Biochemist: Two sequences first. The target is a bacterial protein annotated as containing a YHS domain, possibly one domain of it: MRDLYPKPKIGVMGSSGEVSNESEAQRLALLSERLGQAIAERECVLVTGATTGFPDLVSRAARCHGGWTIGVSPASSKEEHVTRYALPEDGVDMIIYTGFGLKGRNVINVRSSDIVIIFGGGIGTLNEFTIAYDEGKVVGVLEGTGGVADRIKEIATLSSKRSHSELLFDSSPEALVDACLEVLSNRN
The starting binder is a 63-residue minibinder: SSDDEFFEKFVKFLDEQFEDPAEYAEEKGLTIEEAEKQLDKWLERFLKYFLKEYKEYKKEQKQ

Folding the sequences together gives this model.
Amino acid sequence: MRDLYPKPKIGVMGSSGEVSNESEAQRLALLSERLGQAIAERECVLVTGATTGFPDLVSRAARCHGGWTIGVSPASSKEEHVTRYALPEDGVDMIIYTGFGLKGRNVINVRSSDIVIIFGGGIGTLNEFTIAYDEGKVVGVLEGTGGVADRIKEIATLSSKRSHSELLFDSSPEALVDACLEVLSNRN
Amino acid sequence: SSDDEFFEKFVKFLDEQFEDPAEYAEEKGLTIEEAEKQLDKWLERFLKYFLKEYKEYKKEQKQ
Repeated sequence: MRDLYPKPKIGVMGSSGEVSNESEAQRLALLSERLGQAIAERECVLVTGATTGFPDLVSRAARCHGGWTIGVSPASSKEEHVTRYALPEDGVDMIIYTGFGLKGRNVINVRSSDIVIIFGGGIGTLNEFTIAYDEGKVVGVLEGTGGVADRIKEIATLSSKRSHSELLFDSSPEALVDACLEVLSNRN
Repeated sequence: SSDDEFFEKFVKFLDEQFEDPAEYAEEKGLTIEEAEKQLDKWLERFLKYFLKEYKEYKKEQKQ
């Protein structure tokens, strides 16, 4: 089964949130670009919620480095995607139009991923984290990105199911992706 | 265990309170962006509450 060979799918979940100044915004944008490059260079498929903000930067960077990218849209059609949701069409190679709305889309995004990476984020990102963690996905948290990402350690204390091998933390995108892939490859 | 039950309560409560932002926006006469900001503000208060309650729960178990 494992020799039937889908590439690992890495879901990047998060948002820019409110950023206090331009220097911090540029730092986070650079981290997004590094994350996208790291995913592409490791020949993984990138999955996002087809949103604006940092996930959009991640997908564009992955595409620039030859990565394959999929956006999972809340919308039922191209028209609804660009109008009601005001979402970009050109940041990913393929958009899947779910029609399930923003919350329903989150379930599909997580379940389609082998590794979930948390980057900043608000309540929707927390929703994605709880789904991923409860379902035993490999979860990587990019430390220092603010928002929900920097709250995950506290939130994880609410669960006795702490598994060092399933929840990983790093401030370096490259190191985080490598660590997540190592855990994924060792799964039993 | 009781820790698993506490986490399950957290997840259930979050799922109940996290309304689809587009539906929330329509109900309140907001843009989706405004709706997401309101939900995120609620999230910060919610996290403070549950993390505080968990810490108190763990202290009581050690006594």
What does the site look like?

Structural biologist: It is made mostly of target helices, with a few loops. Leu126, Phe129, Ile155 and Leu158 offer a greasy surface, and Tyr133 and Asp134 lie near one end of it. Around Leu102 and Lys103 there is exposed backbone as well as side chain. Arg84, Arg151 and Glu154 add charge. The binder covers this with three helices and the loops before and between them. Both the structures and the verdicts on binding are computed, the verdicts coming from how well each predicted interface scores, so nothing here is measured and real binding remains unknown.

Biochemist: The first variant is Phe7Trp/Lys55Arg. In the starting design, Phe7 on helix 1 lies against the target's Tyr133, Leu158 and Ser159, while Lys55 on helix 3 has no steady partner. What happens?

Structural biologist: Together the two substitutions are computed to be strongly favorable, and both are carried forward. Trp7 keeps the old contacts, adds Thr130 and Asp134, and hydrogen-bonds to Asp134. Its backbone also pairs with that of Leu158. Arg55 forms a salt bridge with Glu154. A likely reason is that Trp offers more aromatic surface plus a polar N–H, but the gain can't be divided between the two positions.

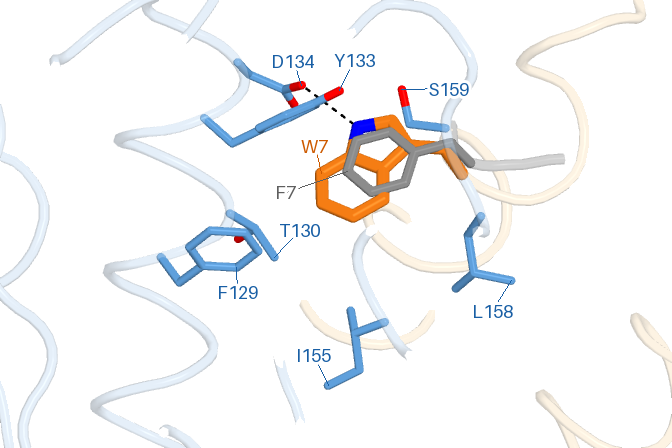
Phe7Trp in close-up, with the old side chain gray, the new one orange and target residues including Tyr133, Asp134 and Leu158 blue. The close-ups each come from a single predicted structure, whose polar contacts are dashed; the text goes by what most predictions agree on, which may be fewer bonds.

Biochemist: The template now has Trp7 and Arg55. Next is Glu36Tyr, on helix 3, where Glu36 only grazes the target's Leu102.

Structural biologist: This single substitution is computed to be favorable, a plain gain, and Tyr36 joins the template. The new ring rests against Leu102, and the binder's Ile32 now reaches Leu102 too. Presumably an aromatic ring suits a leucine better than a charged carboxylate does.

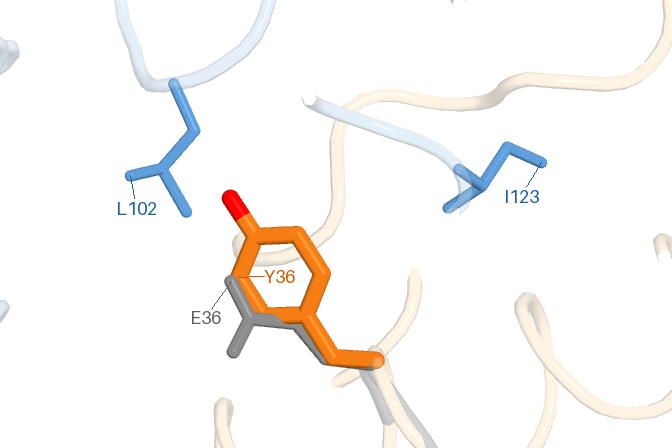
Glu36Tyr in close-up, with the target's Leu102 and Ile123.

Biochemist: Then Leu47Val. Leu47 sits on helix 3 against the target's Ile155, and valine is also hydrophobic, only shorter.

Structural biologist: Even so, the prediction is strongly unfavorable, and Leu47 stays. Val47 still touches Ile155, but elsewhere Trp7 loses Phe129 and Phe50 loses Leu158. The smaller side chain may fill the space less well, though these modest contact changes don't fully account for so large a drop.

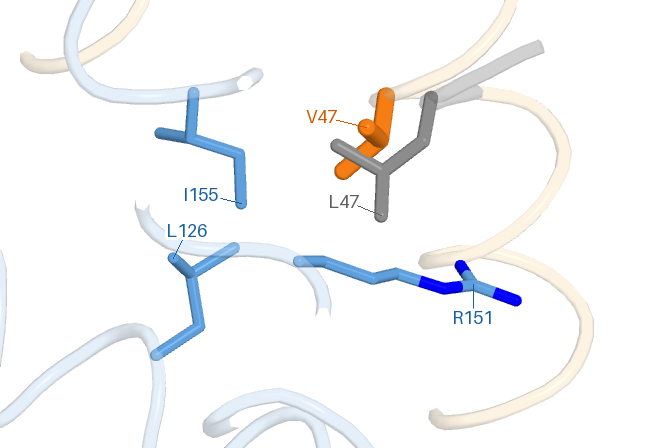
Leu47Val in close-up, with the target's Leu126, Arg151 and Ile155.

Biochemist: What about Asp4Tyr/Glu33Lys? Asp4, in the loop before helix 1, hydrogen-bonds to the target's Ser159 and Ser160, including the backbone of Ser160. Glu33 on helix 3 has no steady contact.

Structural biologist: The pair is computed to be neutral, so the template is unchanged. Tyr4 makes only slight contact with Leu158, and Lys33 finds no partner. The backbone pairing between Trp7 and Leu158 also disappears. Losing that much without a penalty isn't explained by the contacts; perhaps the hydrogen bonds of Asp4, exposed in a loop, are worth little in the prediction.

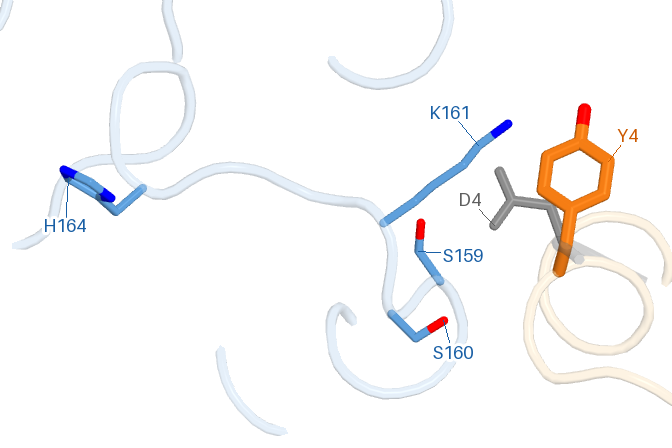
Asp4Tyr in close-up, with the target's Ser159, Ser160, Lys161 and His164.

Biochemist: Now two helix 3 positions at once, Ile32Val/Asp40Thr. Ile32 lies against the target's Tyr85 and Leu102, and the Asp40 side chain hydrogen-bonds to the backbone of Ile123.

Structural biologist: That variant is computed to be strongly unfavorable, and the template stands. The model no longer places the binder with confidence, so there are no new contacts to interpret. Valine is smaller than isoleucine and threonine lacks aspartate's charge; either change could contribute, and this variant can't say which.

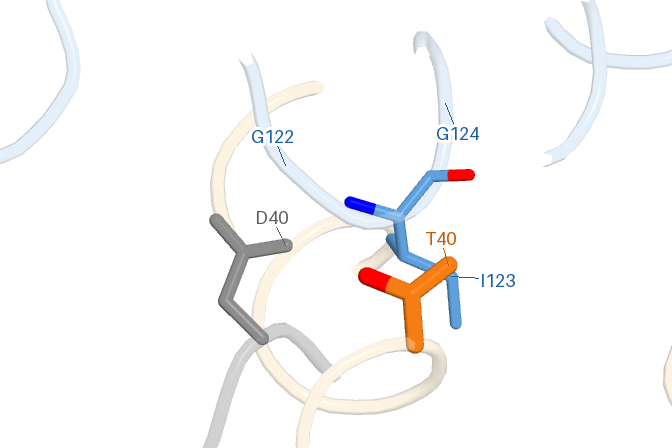
Asp40Thr laid onto the earlier design's pose, with the target's Gly122, Ile123 and Gly124.

Biochemist: Asp15Glu keeps the charge and adds one carbon. On helix 1, Asp15 forms a salt bridge with the target's Lys103, and its backbone hydrogen-bonds to the same lysine.

Structural biologist: Here the substitution is computed to be unfavorable, a plain loss rather than a large one, and Asp15 remains. The backbone hydrogen bond survives but the salt bridge doesn't. Trp7 also loses Phe129, and Asp20 no longer rests against Lys103. The inference is that side-chain length matters here, not just negative charge.

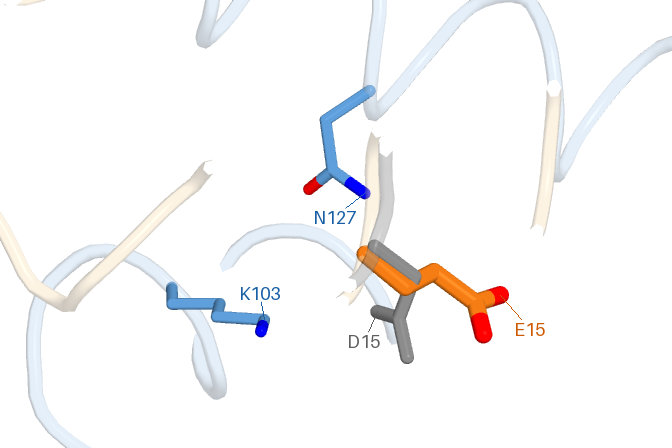
Asp15Glu in close-up, with the target's Lys103 and Asn127.

Biochemist: Leu51Lys puts a charge on helix 3 where Leu51 touches the target's Glu154 and Leu158. Could Glu154 welcome the lysine?

Structural biologist: Apparently not: the variant is computed to be strongly unfavorable, and Leu51 is kept. No trustworthy placement of the binder emerges, so a Lys51–Glu154 pairing can't be claimed. Most likely, a charged side chain is a poor replacement for a greasy one beside Leu158.

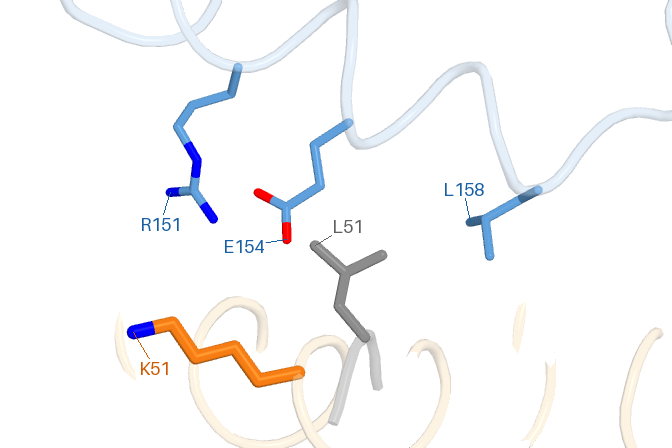
Leu51Lys laid onto the earlier design's pose, with the target's Arg151, Glu154 and Leu158.

Biochemist: Next, Val11His/Asp20Thr. Val11, on helix 1, touches the target's Thr130. Asp20, in the loop between helices 1 and 2, lies against Leu102 and Lys103 and hydrogen-bonds through its side chain to the backbone of both.

Structural biologist: Strongly unfavorable is the computed result, and neither substitution is kept. Again the binder's position is uncertain in the model. Threonine can still hydrogen-bond but has no negative charge to offer near Lys103, which may matter. Since Val11 changes as well, the loss can't be pinned on position 20.

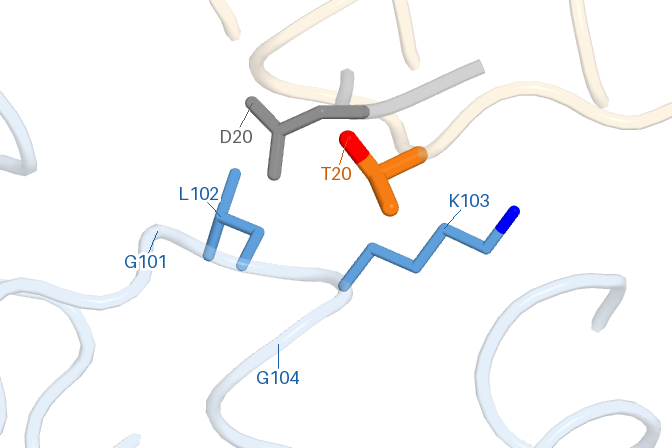
Asp20Thr laid onto the earlier design's pose, with the target's Gly101, Leu102, Lys103 and Gly104.

Biochemist: Leu14Tyr/Tyr36Arg comes next. Leu14 on helix 1 nestles against the target's Ile123 and Leu126, and Tyr36 is the residue resting on Leu102.

Structural biologist: This double variant is computed to be strongly unfavorable, leaving the template alone. The predicted complex is too uncertain for contacts to be read. Tyrosine is bulkier and more polar than leucine, and arginine brings charge to a leucine contact, so both are plausible culprits and neither is isolated.

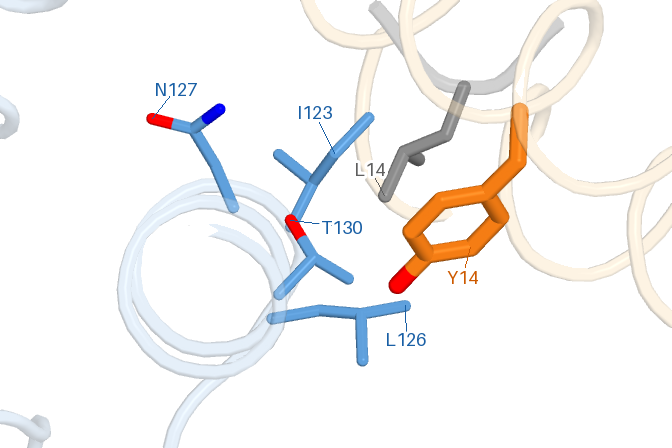
Leu14Tyr laid onto the earlier design's pose, with the target's Ile123, Leu126, Asn127 and Thr130.

Biochemist: Asp20 is changed again in Asp3Lys/Asp20Asn. Asp3, in the loop before helix 1, has only slight contact with the target's Ser160. Asparagine is about the size of aspartate.

Structural biologist: The outcome is once more computed to be strongly unfavorable, and both aspartates stay. The model gives no dependable position for the binder. Asparagine keeps the size but drops the charge, which fits the idea that a negative side chain is wanted near Lys103. Reversing the charge at position 3 might also contribute.

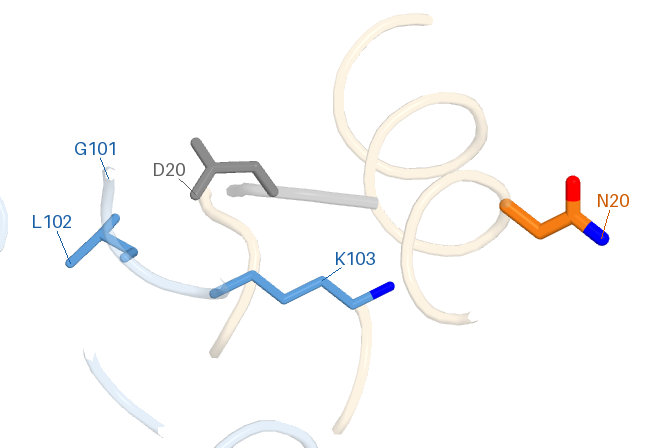
Asp20Asn laid onto the earlier design's pose, with the target's Gly101, Leu102 and Lys103.

Biochemist: And Asp4Asn/Trp42Leu? Asp4 has the serine hydrogen bonds already described, while Trp42 on helix 3 lies against the target's Ile123.

Structural biologist: The pair is computed to be strongly unfavorable, so neither goes forward. Asn4 keeps a hydrogen bond to the backbone of Ser160 but loses the others. Leu42 has no steady contact with the target. Phe10 gains Thr130 and Lys37 gains the target's Glu18, without rescuing the variant. The smaller leucine may simply not reach Ile123, though position 4 changes too.

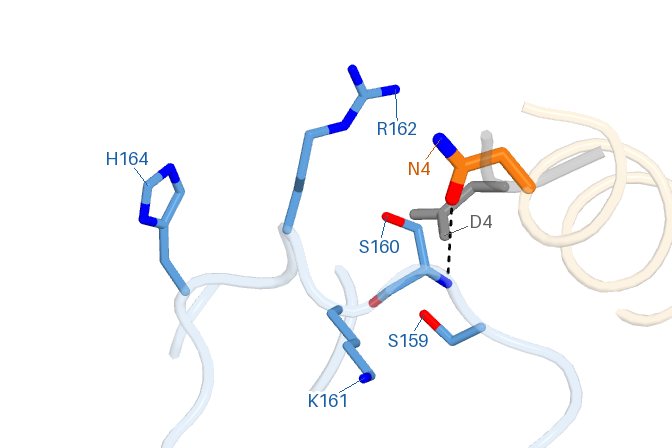
Asp4Asn in close-up, with target residues including Ser159, Ser160 and Lys161.

Biochemist: Asp20Glu/Glu26Pro keeps a negative charge at position 20. Glu26, on helix 2, forms a salt bridge with the target's Arg84.

Structural biologist: Yet the variant is computed to be strongly unfavorable, and the template holds. Glu20 still hydrogen-bonds to the backbone of Leu102 and Lys103, and it touches Gly101. Pro26 has no steady contact, so the salt bridge is gone. Proline also tends to disrupt helices, which makes it a reasonable suspect, but the longer side chain at position 20 isn't cleared.

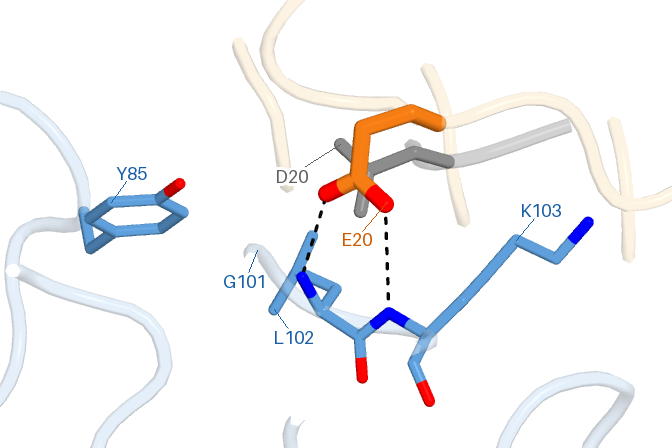
Asp20Glu in close-up, with the target's Tyr85, Gly101, Leu102 and Lys103.

Biochemist: Trp7Asn/Leu14Trp changes two helix 1 contacts. Trp7 touches the target's Phe129, Thr130, Tyr133, Asp134, Leu158 and Ser159, with its hydrogen bonds to Asp134 and Leu158; Leu14 still sits on Ile123 and Leu126.

Structural biologist: It is computed to be strongly unfavorable, and both original residues remain. The model can't settle where the binder goes. Asparagine is small and polar, so it gives up the aromatic surface of Trp7, while the bulk of tryptophan may not suit position 14. The two effects can't be separated.

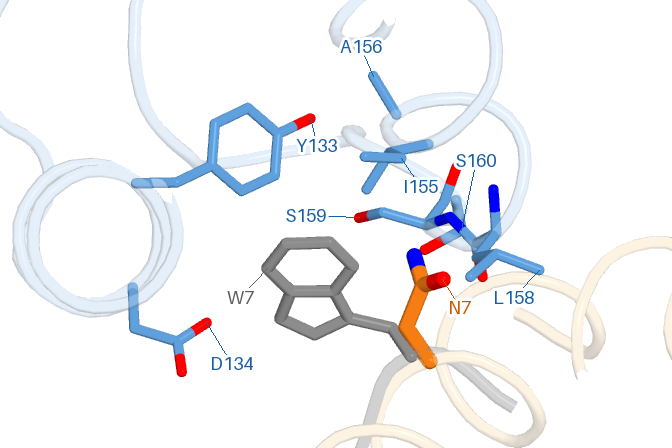
Trp7Asn laid onto the earlier design's pose, with target residues including Tyr133, Asp134 and Leu158.

Biochemist: Glu19Pro is a lone substitution in the loop between helices 1 and 2. Glu19 has no steady contact with the target.

Structural biologist: This one is computed to be neutral, and the template keeps Glu19. Pro19 only brushes Lys103. Asp20 loses its contact with the Lys103 side chain, while Lys37 gains the target's Glu18. A side chain that contributed no contact probably had little to lose.

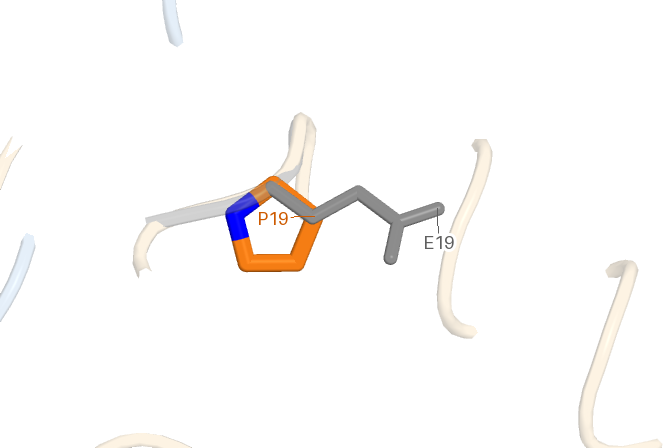
Glu19Pro in close-up, with no target residue close enough to be drawn.

Biochemist: Trp7Val then tests position 7 alone, against the same broad set of contacts.

Structural biologist: On its own, the substitution is computed to be strongly unfavorable, so Trp7 stays. Val7 makes only faint contact with Tyr133 and Ser159. Asp4 loses its hydrogen bonds and Phe10 loses Leu158, while Leu47 gains Arg151. Valine is probably too small to replace the aromatic surface, and it can't supply the side-chain hydrogen bond to Asp134.

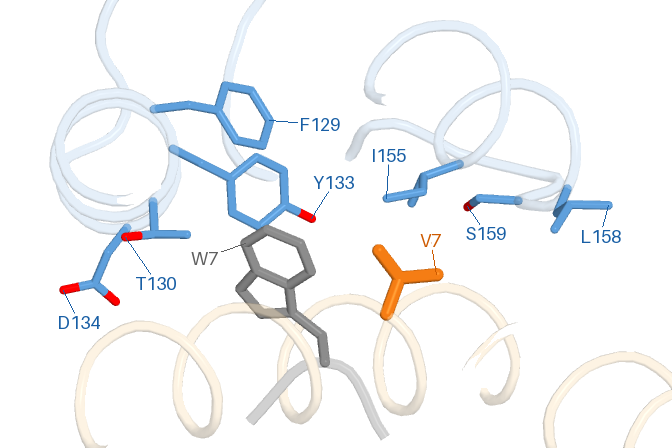
Trp7Val in close-up, with target residues including Phe129, Tyr133, Asp134 and Leu158.

Biochemist: Last, Phe10Leu/Asp20Trp. Phe10 on helix 1 lies against the target's Leu126, Ile155 and Leu158, and Asp20 is as before.

Structural biologist: The pair is computed to be strongly unfavorable and isn't carried forward. Leu10 touches its neighbors only lightly, and Trp20 has no steady contact. The backbone hydrogen bonds of Trp7 to Leu158 and of Phe18 to Lys103 vanish too. Tryptophan lacks the charge and hydrogen bonds of Asp20, a likely cost, but the loss of Phe10's ring may add to it.

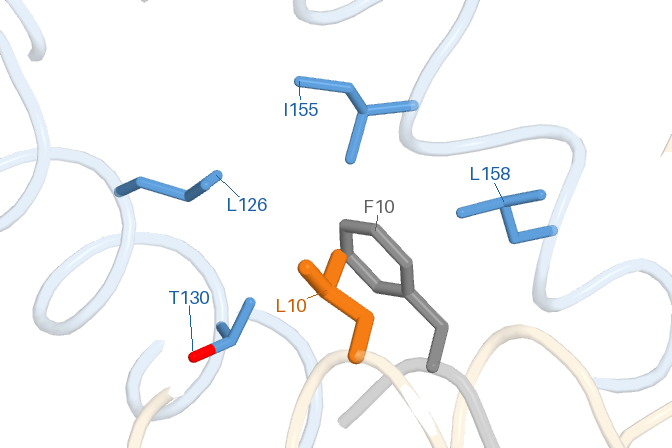
Phe10Leu in close-up, with the target's Leu126, Thr130, Ile155 and Leu158.

Biochemist: So which design finishes best?

Structural biologist: The template with Phe7Trp, Lys55Arg and Glu36Tyr, computed to be strongly favorable against the start. Its sequence is: SSDDEFWEKFVKFLDEQFEDPAEYAEEKGLTIEEAYKQLDKWLERFLKYFLKEYREYKKEQKQ

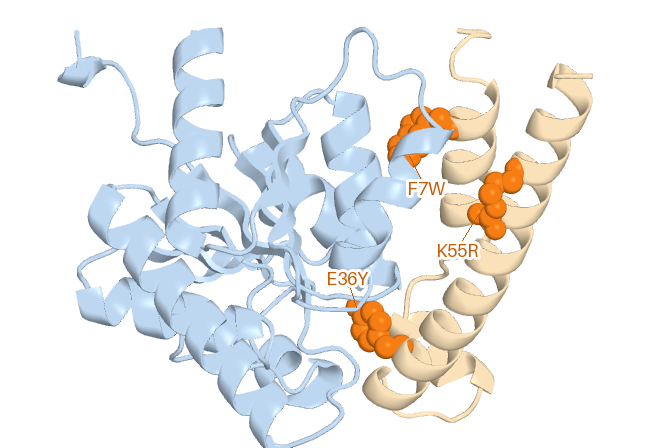
The whole final complex, with the target pale blue, the binder pale orange and the side chains that differ from the start shown as orange spheres.

Biochemist: What, then, does this target want from a binder?

Structural biologist: The predictions favor a large aromatic at position 7, facing Tyr133, Asp134 and Leu158. Valine fails there alone, and asparagine fails alongside a change at 14. Tryptophan's advantage over phenylalanine is less certain, because Arg55 arrived with it. On helix 3, they favor leucine at 47 and 51, facing Ile155 and Leu158: shortening the first or charging the second is costly by itself. Tyrosine at 36 beats glutamate against Leu102.

Biochemist: And the polar positions?

Structural biologist: Aspartate at 15 suits Lys103 better than glutamate does. Aspartate at 20 looks important too, since all four replacements fare badly, but each came with another substitution. The same doubt covers Phe10, Val11, Leu14, Glu26, Ile32, Asp40 and Trp42, which are best kept until tested singly. Position 19 tolerates proline, and position 4 tolerates tyrosine, at least alongside Lys33. What the predictions advise against is trimming the greasy contacts, putting charge among them, or giving up the aspartates that face Lys103.